The site on this bacterial cyclophilin-like domain mixes aromatic rings with acidic side chains, spread over strands and the loops between them. A nanobody binding here has to cover greasy surface without leaving charged groups buried and unpaired.

Target sequence: MQITVSTNGVSIAYELNDSTASKELYAQLPMTIEVEDYGGLEKIFYPPNKLATSDTPLVKKANVGTLAYYAPWGDVVMFYKGFGSASGLYELGHAVSGADQITSLSGTIQIEKSGD

Starting nanobody: EVQLVESGGGLVEAGGSLRLSCVASGLTVYRSAMAWFRQVPGQEREFVSHITAILGTTYYADSVKGRFTISRDNAKNAMYLQMNELKPDDTAVYYCAATRRKYIDIDDPNDYDFWGQGTQVTVSS

Predicted starting complex, target first:
């Protein structure tokens, strides 16, 4: 499963893992949604439906381009700086292109299934 | 300035109920991690319950699970603790705690930046 996150000439492609949370994110696409910066480490958005995290691996070490879900907040997390791990932080996938553009995401973003 | 003001403490017989309130100003309850801790003199603060920012997921210490319910009212900017089936061992000062930090250990009092003055709960046998 591959997704594209885009706005205003910025485009990031993510490869999703085969987890329950990733499948539930994929099933909600396409979406047009607000992105926020948090803590100078990550860009986040809140999918309209929370993701089930059964059979979903925890993040062991978040790096630039890690795609995660933080279950306590219910947000999808696009890391653009290194972070370690946290309780309730689940791995969804990683960037396959455009990781250097994640910091440029702002305002309204489009999230689509790649190749649709 | 952040202020957290607890209320609702008092004296109650074992098996009774109390509802604690924590009204916040200077922070938004919706966007804050919030918790209840309790303390008996001479002991460290004990984790009671937590409600997450945003999604509002609830967590409980094993000793209170099934008896206590944490909740919030975002419109009133308040958090609550409904305490049912109270036991003498629940006697303590109860504190409202909050932080804007995202990645915390929910049961570690050192991870909370803001604290109320506390409200006494006394459960008689």
């Amino acid at each position: 499963m591959q997704i594209t996150v885009s706005t205003n000439g910025v485009s990031i492609a993510y490869e999703l893992n085969d987890s329950t949370a990733s499948k539930e994110l994929y099933a909600q696409l396409p979406m047009t949604i607000e992105v926020e910066d948090y803590g100078g480490l990550e860009k986040i958005f809140y999918p309209p439906n929370k993701l089930a995290t059964s059979d979903t691996p925890l993040v062991k070490k978040a790096n630039v381009g890690t795609l995660a879900y933080y279950a306590p907040w219910g947000d999808v997390v696009m890391f653009y700086k290194g972070f370690g791990s946290a309780s309730g932080l689940y791995e969804l996938g990683h960037a396959v292109s455009g990781a250097d553009q994640i910091t440029s995401l702002s305002g309204t973003i489009q999230i689509e299934k790649s190749g649709d | 300035e952040v202020q957290l003001v607890e209320s609702g403490g008092g004296l109650v017989e074992a098996g009774g109920s109390l509802r604690l309130s924590c009204v916040a100003s200077g922070l938004t309850v919706y966007r804050s991690a919030m918790a209840w801790f309790r303390q008996v003199p001479g002991q460290e603060r004990e984790f009671v319950s937590h409600i997450t920012a945003i999604l509002g997921t609830t967590y409980y210490a094993d000793s209170v699970k099934g008896r206590f319910t944490i909740s919030r009212d975002n419109a009133k900017n308040a958090m609550y603790l409904q305490m049912n089936e109270l036991k003498p061992d629940d006697t303590a000062v109860y504190y409202c705690a909050a932080t804007r930090r995202k990645y915390i250990d929910i049961d570690d009092p050192n991870d909370y930046d803001f604290w109320g003055q506390g409200t006494q709960v006394t459960v008689s046998s």

Numbering is sequential along each chain and follows no antibody scheme. Structures and outcomes are computed rather than measured, with each change in binding reflecting how a structure prediction model rates that variant's interface.

At the start, the binder's CDR2 (T52 to L55) lies against target Y46, K50, P72 and W73. In CDR3, K102 sits among target Y38, Y70 and W73 and forms salt bridges with E42 and D75, while Y103 hydrogen bonds to target E42 and packs against Y70, F83 and A86. Each mutant is built on, and compared with, the best design so far, which I call the template.

## Mutant 1: I54P+L55I

With I54P+L55I in CDR2, predicted binding is much weaker. P54 still touches target Y46 and W73, but I55 trades the leucine's contact with target K50 for G74, and binder A53 comes off W73. Proline restricts the backbone and isoleucine branches close to it, so either could reshape the loop. The template stays.

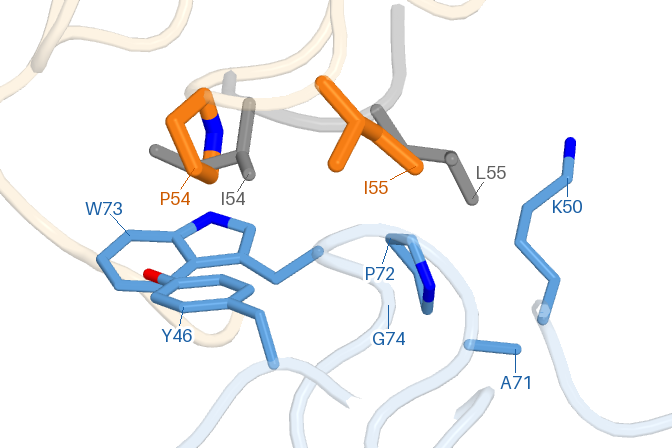
I54P+L55I near target Y46, K50 and W73, with old side chains gray, new ones orange and target residues blue. Here and below, any dashes link polar atoms that lie close in one sampled model; only those that persist from model to model count as bonds in the text.

## Mutant 2: I54V

I54V alone is predicted to be harmful. Valine, one carbon shorter, reaches the same target rings, Y46 and W73, yet over in CDR3 binder K102 loses its backbone hydrogen bond to target Y38. A small change in CDR2 packing may shift how the whole nanobody sits, and I54 remains for now.

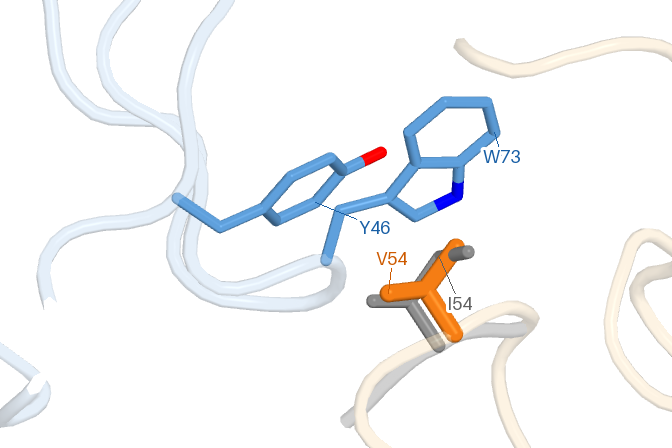
I54V beside target Y46 and W73.

## Mutant 3: T52S+T57I

Predicted binding is stronger with T52S+T57I, which becomes the template. Serine keeps the hydroxyl, and with it the hydrogen bond to the backbone of target P72. Further along CDR2, T57 only grazed target A71 and P72, whereas I57 packs against the proline ring. That extra nonpolar contact is a plausible cause, though neither mutation is tested alone.

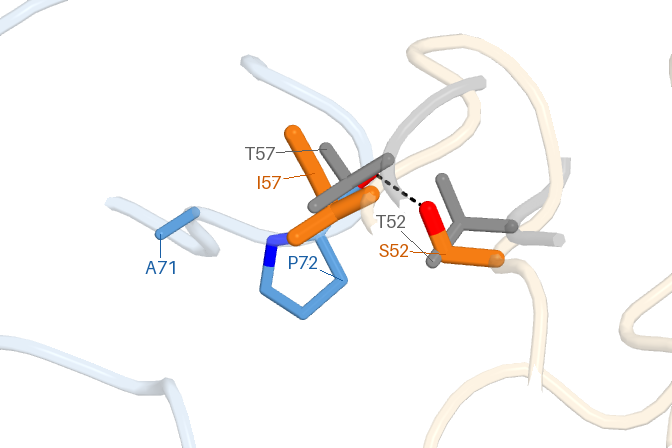
T52S+T57I with target A71 and P72.

## Mutant 4: I54F+I57M+K102W+Y103N

I54F+I57M+K102W+Y103N is predicted to be very harmful, and is discarded. The model cannot place this binder reliably, so there are no new contacts to read. Tryptophan cannot replace the lysine's salt bridges to target E42 and D75, and asparagine lacks the ring that lay against target Y70 and F83. The CDR2 mutations may contribute too.

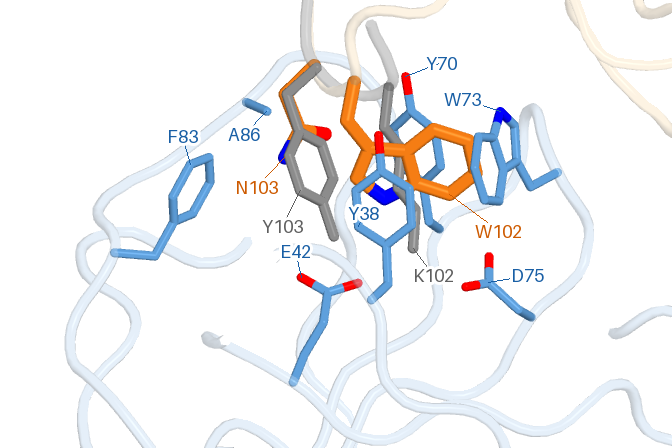
K102W+Y103N laid onto the template's pose, near target Y38, E42, Y70, D75 and F83.

## Mutant 5: A53H+Y59H+R100N+Y103F

For A53H+Y59H+R100N+Y103F, predicted binding is far weaker, again without a dependable pose. Phenylalanine keeps the ring at binder position 103 but lacks the hydroxyl for bonding to target E42, and histidine puts bulk where little A53 meets target W73. Binder Y59 and R100 were only marginally in contact. The blame cannot be divided, and none of these is kept.

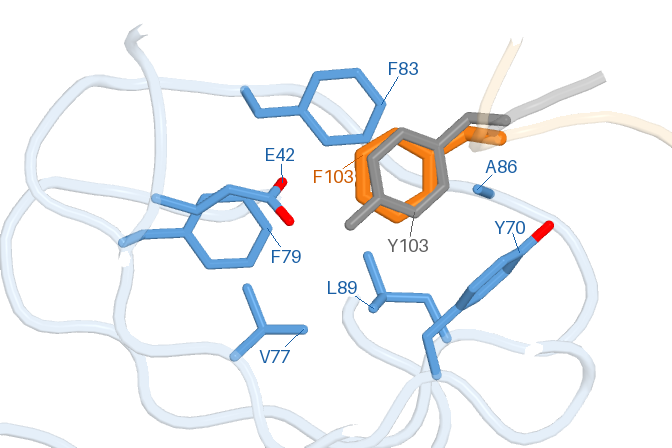
Y103F among target E42, Y70, F83, A86 and L89.

## Mutant 6: L55Y

The single mutation L55Y makes predicted binding much weaker. In the template, L55 rests on target W73 and G74. Tyrosine keeps those contacts, reaches target Y46 and K50, and hydrogen bonds to the backbone of P47. The contacts do not explain the loss, which is a good warning against judging a mutant by how much it touches. Leucine stays.

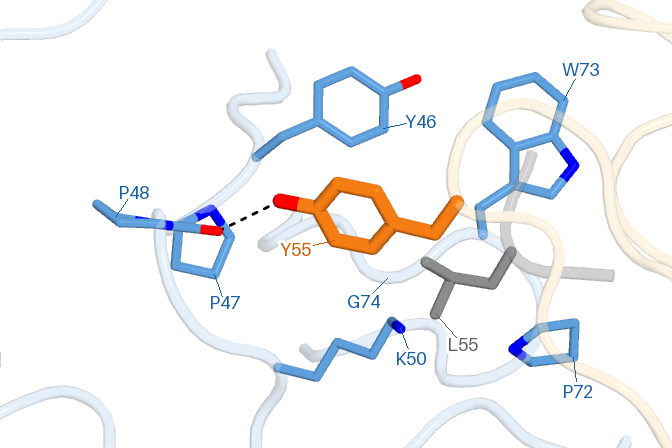
L55Y with target Y46, P47, K50, W73 and G74.

## Mutant 7: L55V

L55V is predicted to be very harmful as well, and is dropped. Valine holds on to target W73 but exchanges G74 for Y46, while binder I57 picks up target K50, suggesting that CDR2 settles differently. With both a larger and a smaller residue faring badly, this version of the loop seems sensitive to the exact shape at position 55.

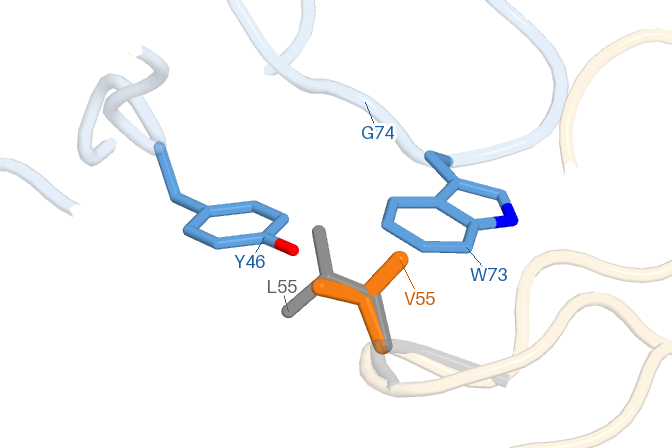
L55V near target Y46, W73 and G74, with the old binder laid onto the new pose.

## Mutant 8: I54V+D105E

Combining I54V with D105E in CDR3 gives far weaker predicted binding. V54 now touches target Y46 but not W73. The longer glutamate hydrogen bonds to target S87, where aspartate had no steady partner. Lost tryptophan packing may outweigh that bond, although the cost cannot be assigned to one mutation. The template is unchanged.

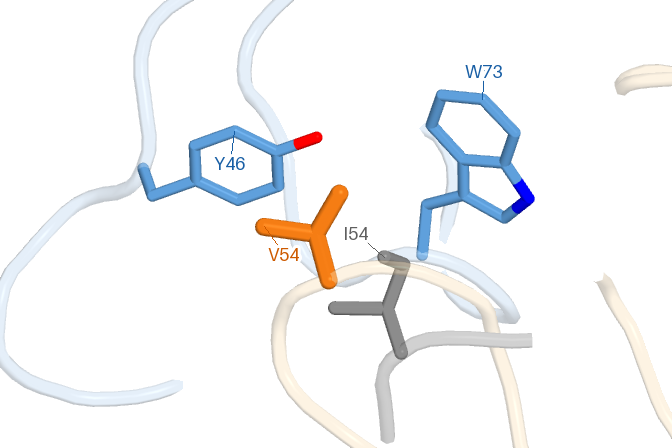
I54V next to target Y46 and W73.

## Mutant 9: I54V+L55H+R101Q+K102D

Predicted binding is drastically weaker for I54V+L55H+R101Q+K102D, which yields no trustworthy pose and is set aside. K102D is the obvious suspect, since it offers a negative charge to target E42 and D75. However, both CDR2 positions have already proved sensitive, and binder R101, which brushed target Y38, changes too.

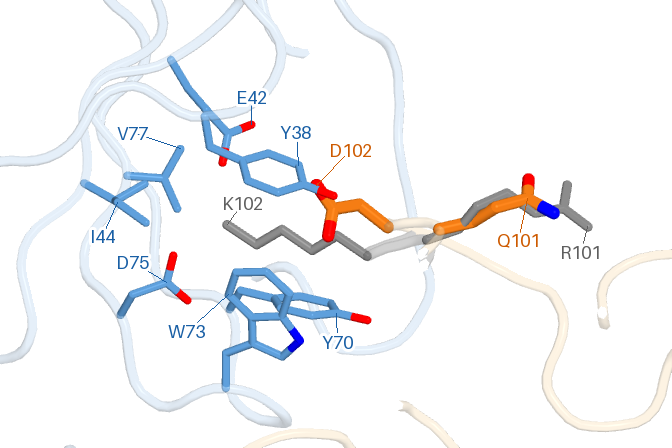
R101Q+K102D laid onto the template's pose, near target Y38, E42, Y70 and D75.

## Mutant 10: A53P+I54V+L55V+D105E

A53P+I54V+L55V+D105E is predicted to be helpful, and becomes the template. P53 packs against target W73 as alanine did, both valines now lie on target Y46 and leave W73, and E105 bonds to target S87. Elsewhere, binder R31 in CDR1 gains a salt bridge to target E36, I57 meets target K50, and binder Y59 packs on target P72 as S52 stops doing so.

Notice that I54V, L55V and I54V+D105E were each unfavorable earlier. Proline may hold the loop in a shape that suits the shorter side chains, but A53P is never tested alone, so the gain belongs to the combination.

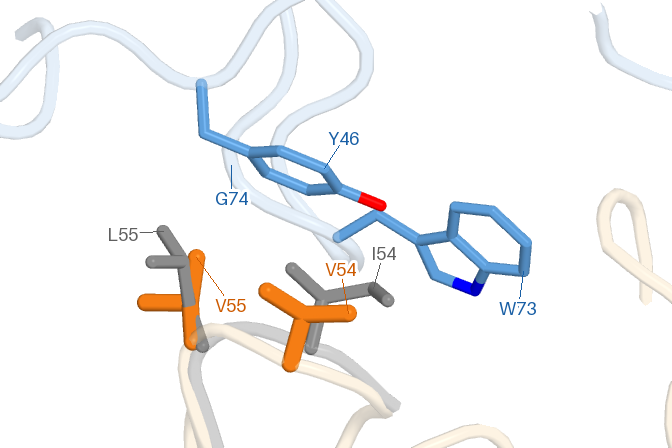
I54V+L55V near target Y46, W73 and G74, with the old binder laid onto the new pose.

## Mutant 11: I57K+K102I+Y103K+I104T

With I57K+K102I+Y103K+I104T, predicted binding is much weaker and the pose is uncertain. Moving the lysine along by one position evidently does not rescue this mutant, which lacks both the charge at 102 and the ring at 103. I57K could also bring like charges together at target K50, while binder I104 hardly touched the target. Nothing carries forward.

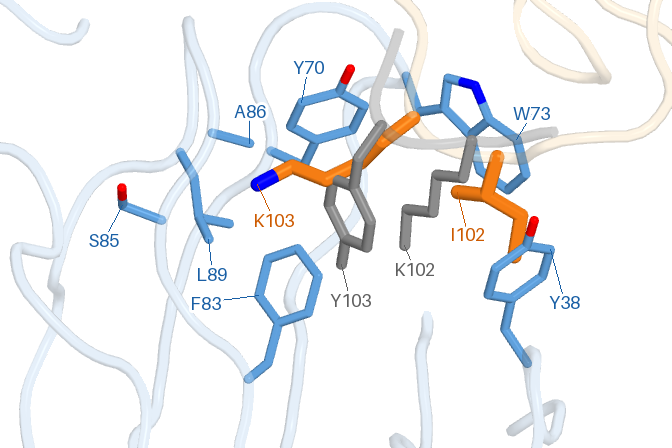
K102I+Y103K laid onto the template's pose, near target Y38, Y70, W73 and F83.

## Mutant 12: S32Y

S32Y in CDR1 is predicted to be harmless but no real help, so serine stays. Neither residue makes steady contact with the target. The hydrogen bonds from binder S52 to target P72 and from binder E105 to target S87 both disappear, which suggests that they are not essential.

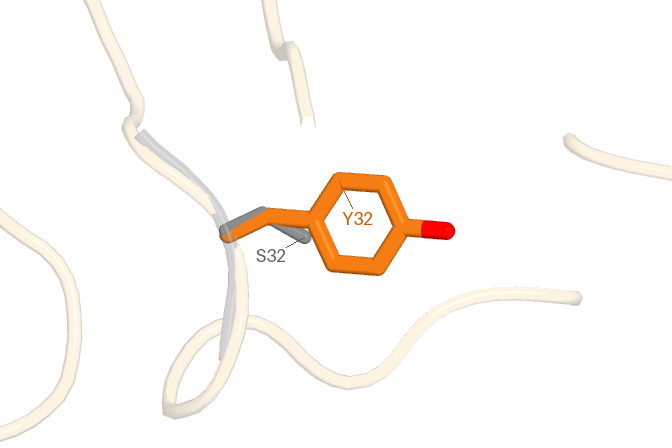
S32Y, with no target residue close enough to be drawn.

## Mutant 13: P53A+I57N+R100I+K102W

P53A+I57N+R100I+K102W leaves predicted binding far weaker, with no reliable pose, and is rejected. The salt bridges from binder K102 are again impossible, and the proline on target W73 and the isoleucine on target K50 go too. R100 bonded to target Y38 through its backbone, which isoleucine could in principle still do. This is not a clean test of the proline.

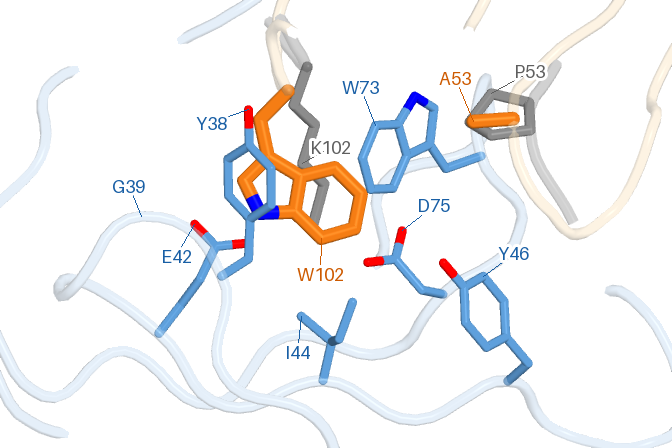
P53A+K102W laid onto the template's pose, near target Y38, E42, Y46, W73 and D75.

## Mutant 14: I57N+D111N

Predicted binding is weaker with I57N+D111N, so the template stands. N57 hydrogen bonds to the backbone of target A71 and P72 instead of packing on K50, and binder Y59 loses its hold on P72. Binder position 111 has no steady contact either way. The likely reading is that new polar bonds, which must compete with water, do not repay the lost packing.

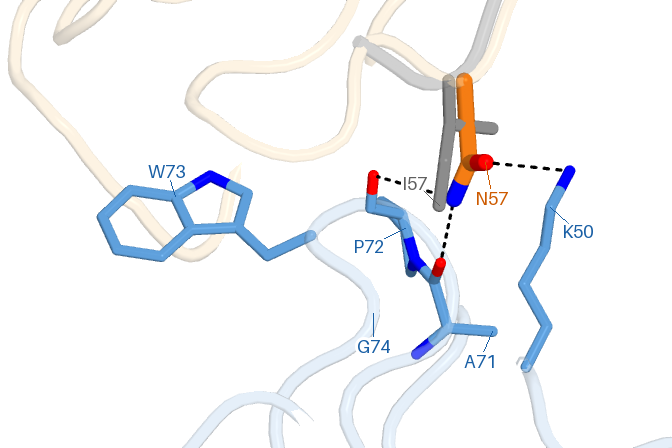
I57N near target K50, A71 and P72.

## Mutant 15: V54G+I57N

V54G+I57N is predicted to be very harmful, and is not kept. Glycine gives up the contact with target Y46, and binder R31 loses its salt bridge to target E36. New hydrogen bonds to the target backbone, from N57 to W73 and from binder Y59 to A71, do not compensate. The drop exceeds that of the previous I57N mutant, hinting that the valine matters for packing or loop stiffness.

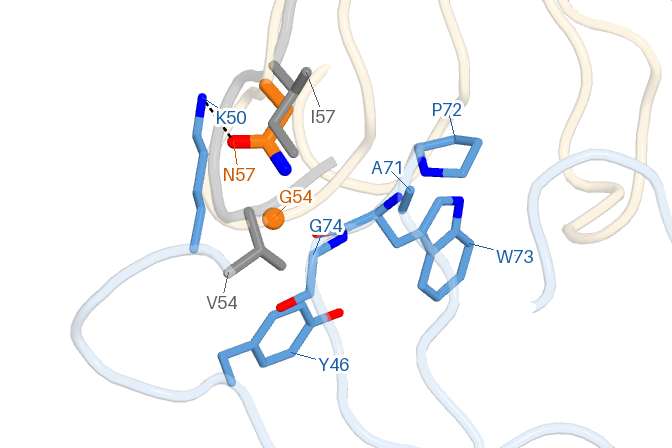
V54G+I57N with target Y46, K50, A71, P72 and W73.

## Mutant 16: I106M

I106M in CDR3 makes predicted binding stronger and joins the template. Isoleucine had no steady contact, while the longer, flexible methionine reaches target P72. As a lone mutation it earns the credit, probably by adding nonpolar packing on the proline ring.

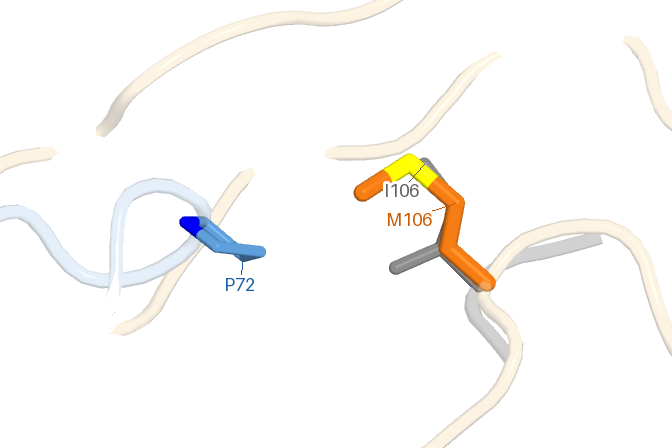
I106M beside target P72.

## Mutant 17: V54F+K102Y

Predicted binding is much weaker for V54F+K102Y, which is discarded. F54 spreads over target E36, Y38 and Y46. Y102 packs among the same target rings as lysine and hydrogen bonds to D75, but the salt bridges to E42 and D75 are gone. Binder A33 and H50 gain contacts with target W73, while M106 leaves target P72 and E105 leaves S87. I suspect the missing charge, as every mutant lacking K102 fares badly, though each carries other mutations too.

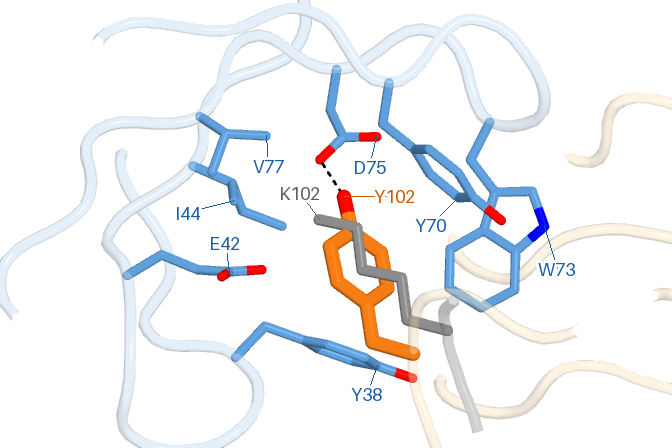
K102Y among target Y38, E42, Y70, W73 and D75.

## Mutant 18: I57L

I57L leaves predicted binding about the same, and isoleucine is retained. Leucine gives up target K50 and only skims A71 through G74, while binder Y59 takes over from S52 in bonding to the backbone of target P72. The K50 contact itself therefore looks dispensable.

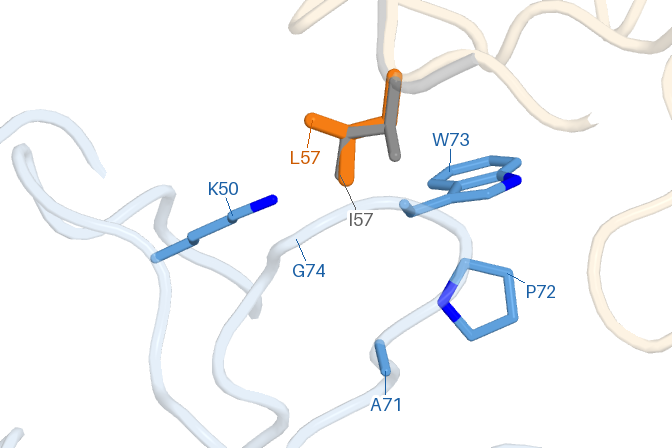
I57L near target K50, A71, P72, W73 and G74.

## The resulting design

The best design is mutant 16, which carries T52S+A53P+I54V+L55V+T57I+D105E+I106M. Its modelled interface is confident, and its predicted binding is much stronger than that of the starting nanobody.

Final sequence: EVQLVESGGGLVEAGGSLRLSCVASGLTVYRSAMAWFRQVPGQEREFVSHISPVVGITYYADSVKGRFTISRDNAKNAMYLQMNELKPDDTAVYYCAATRRKYIEMDDPNDYDFWGQGTQVTVSS

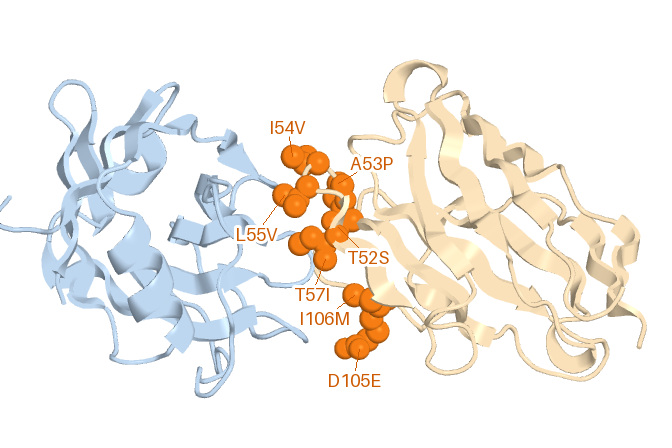
The whole final complex, with the target pale blue, the binder pale orange and side chains that differ from the start as orange spheres.

## What this target wants

The predictions favor a CDR3 that keeps K102 and Y103. Lysine lays its hydrocarbon stem among target Y38, Y70 and W73 and pairs its charge with E42 and D75. Tyrosine offers a hydroxyl to target E42 and a ring to Y70, F83, A86 and L89. The case for both rests on their persistent contacts and on mutants with several changes.

In CDR2 they favor compact nonpolar residues chosen as a set, with P53 on target W73 and V54 and V55 on target Y46, plus isoleucine or leucine at 57. Target P72 takes packing from binder Y59 and M106, the methionine being the one gain traced to a single mutation. Binder R31 adds a salt bridge to target E36 at the edge, while the hydrogen bonds from S52 and E105 appear optional.

The predictions argue against removing the charge at binder position 102, putting aromatic bulk at 54 or 55, stripping 54 to glycine, or trading the nonpolar residue at 57 for asparagine. Extra contacts alone are a poor guide here, and a CDR2 mutation needs to be judged together with its neighbors.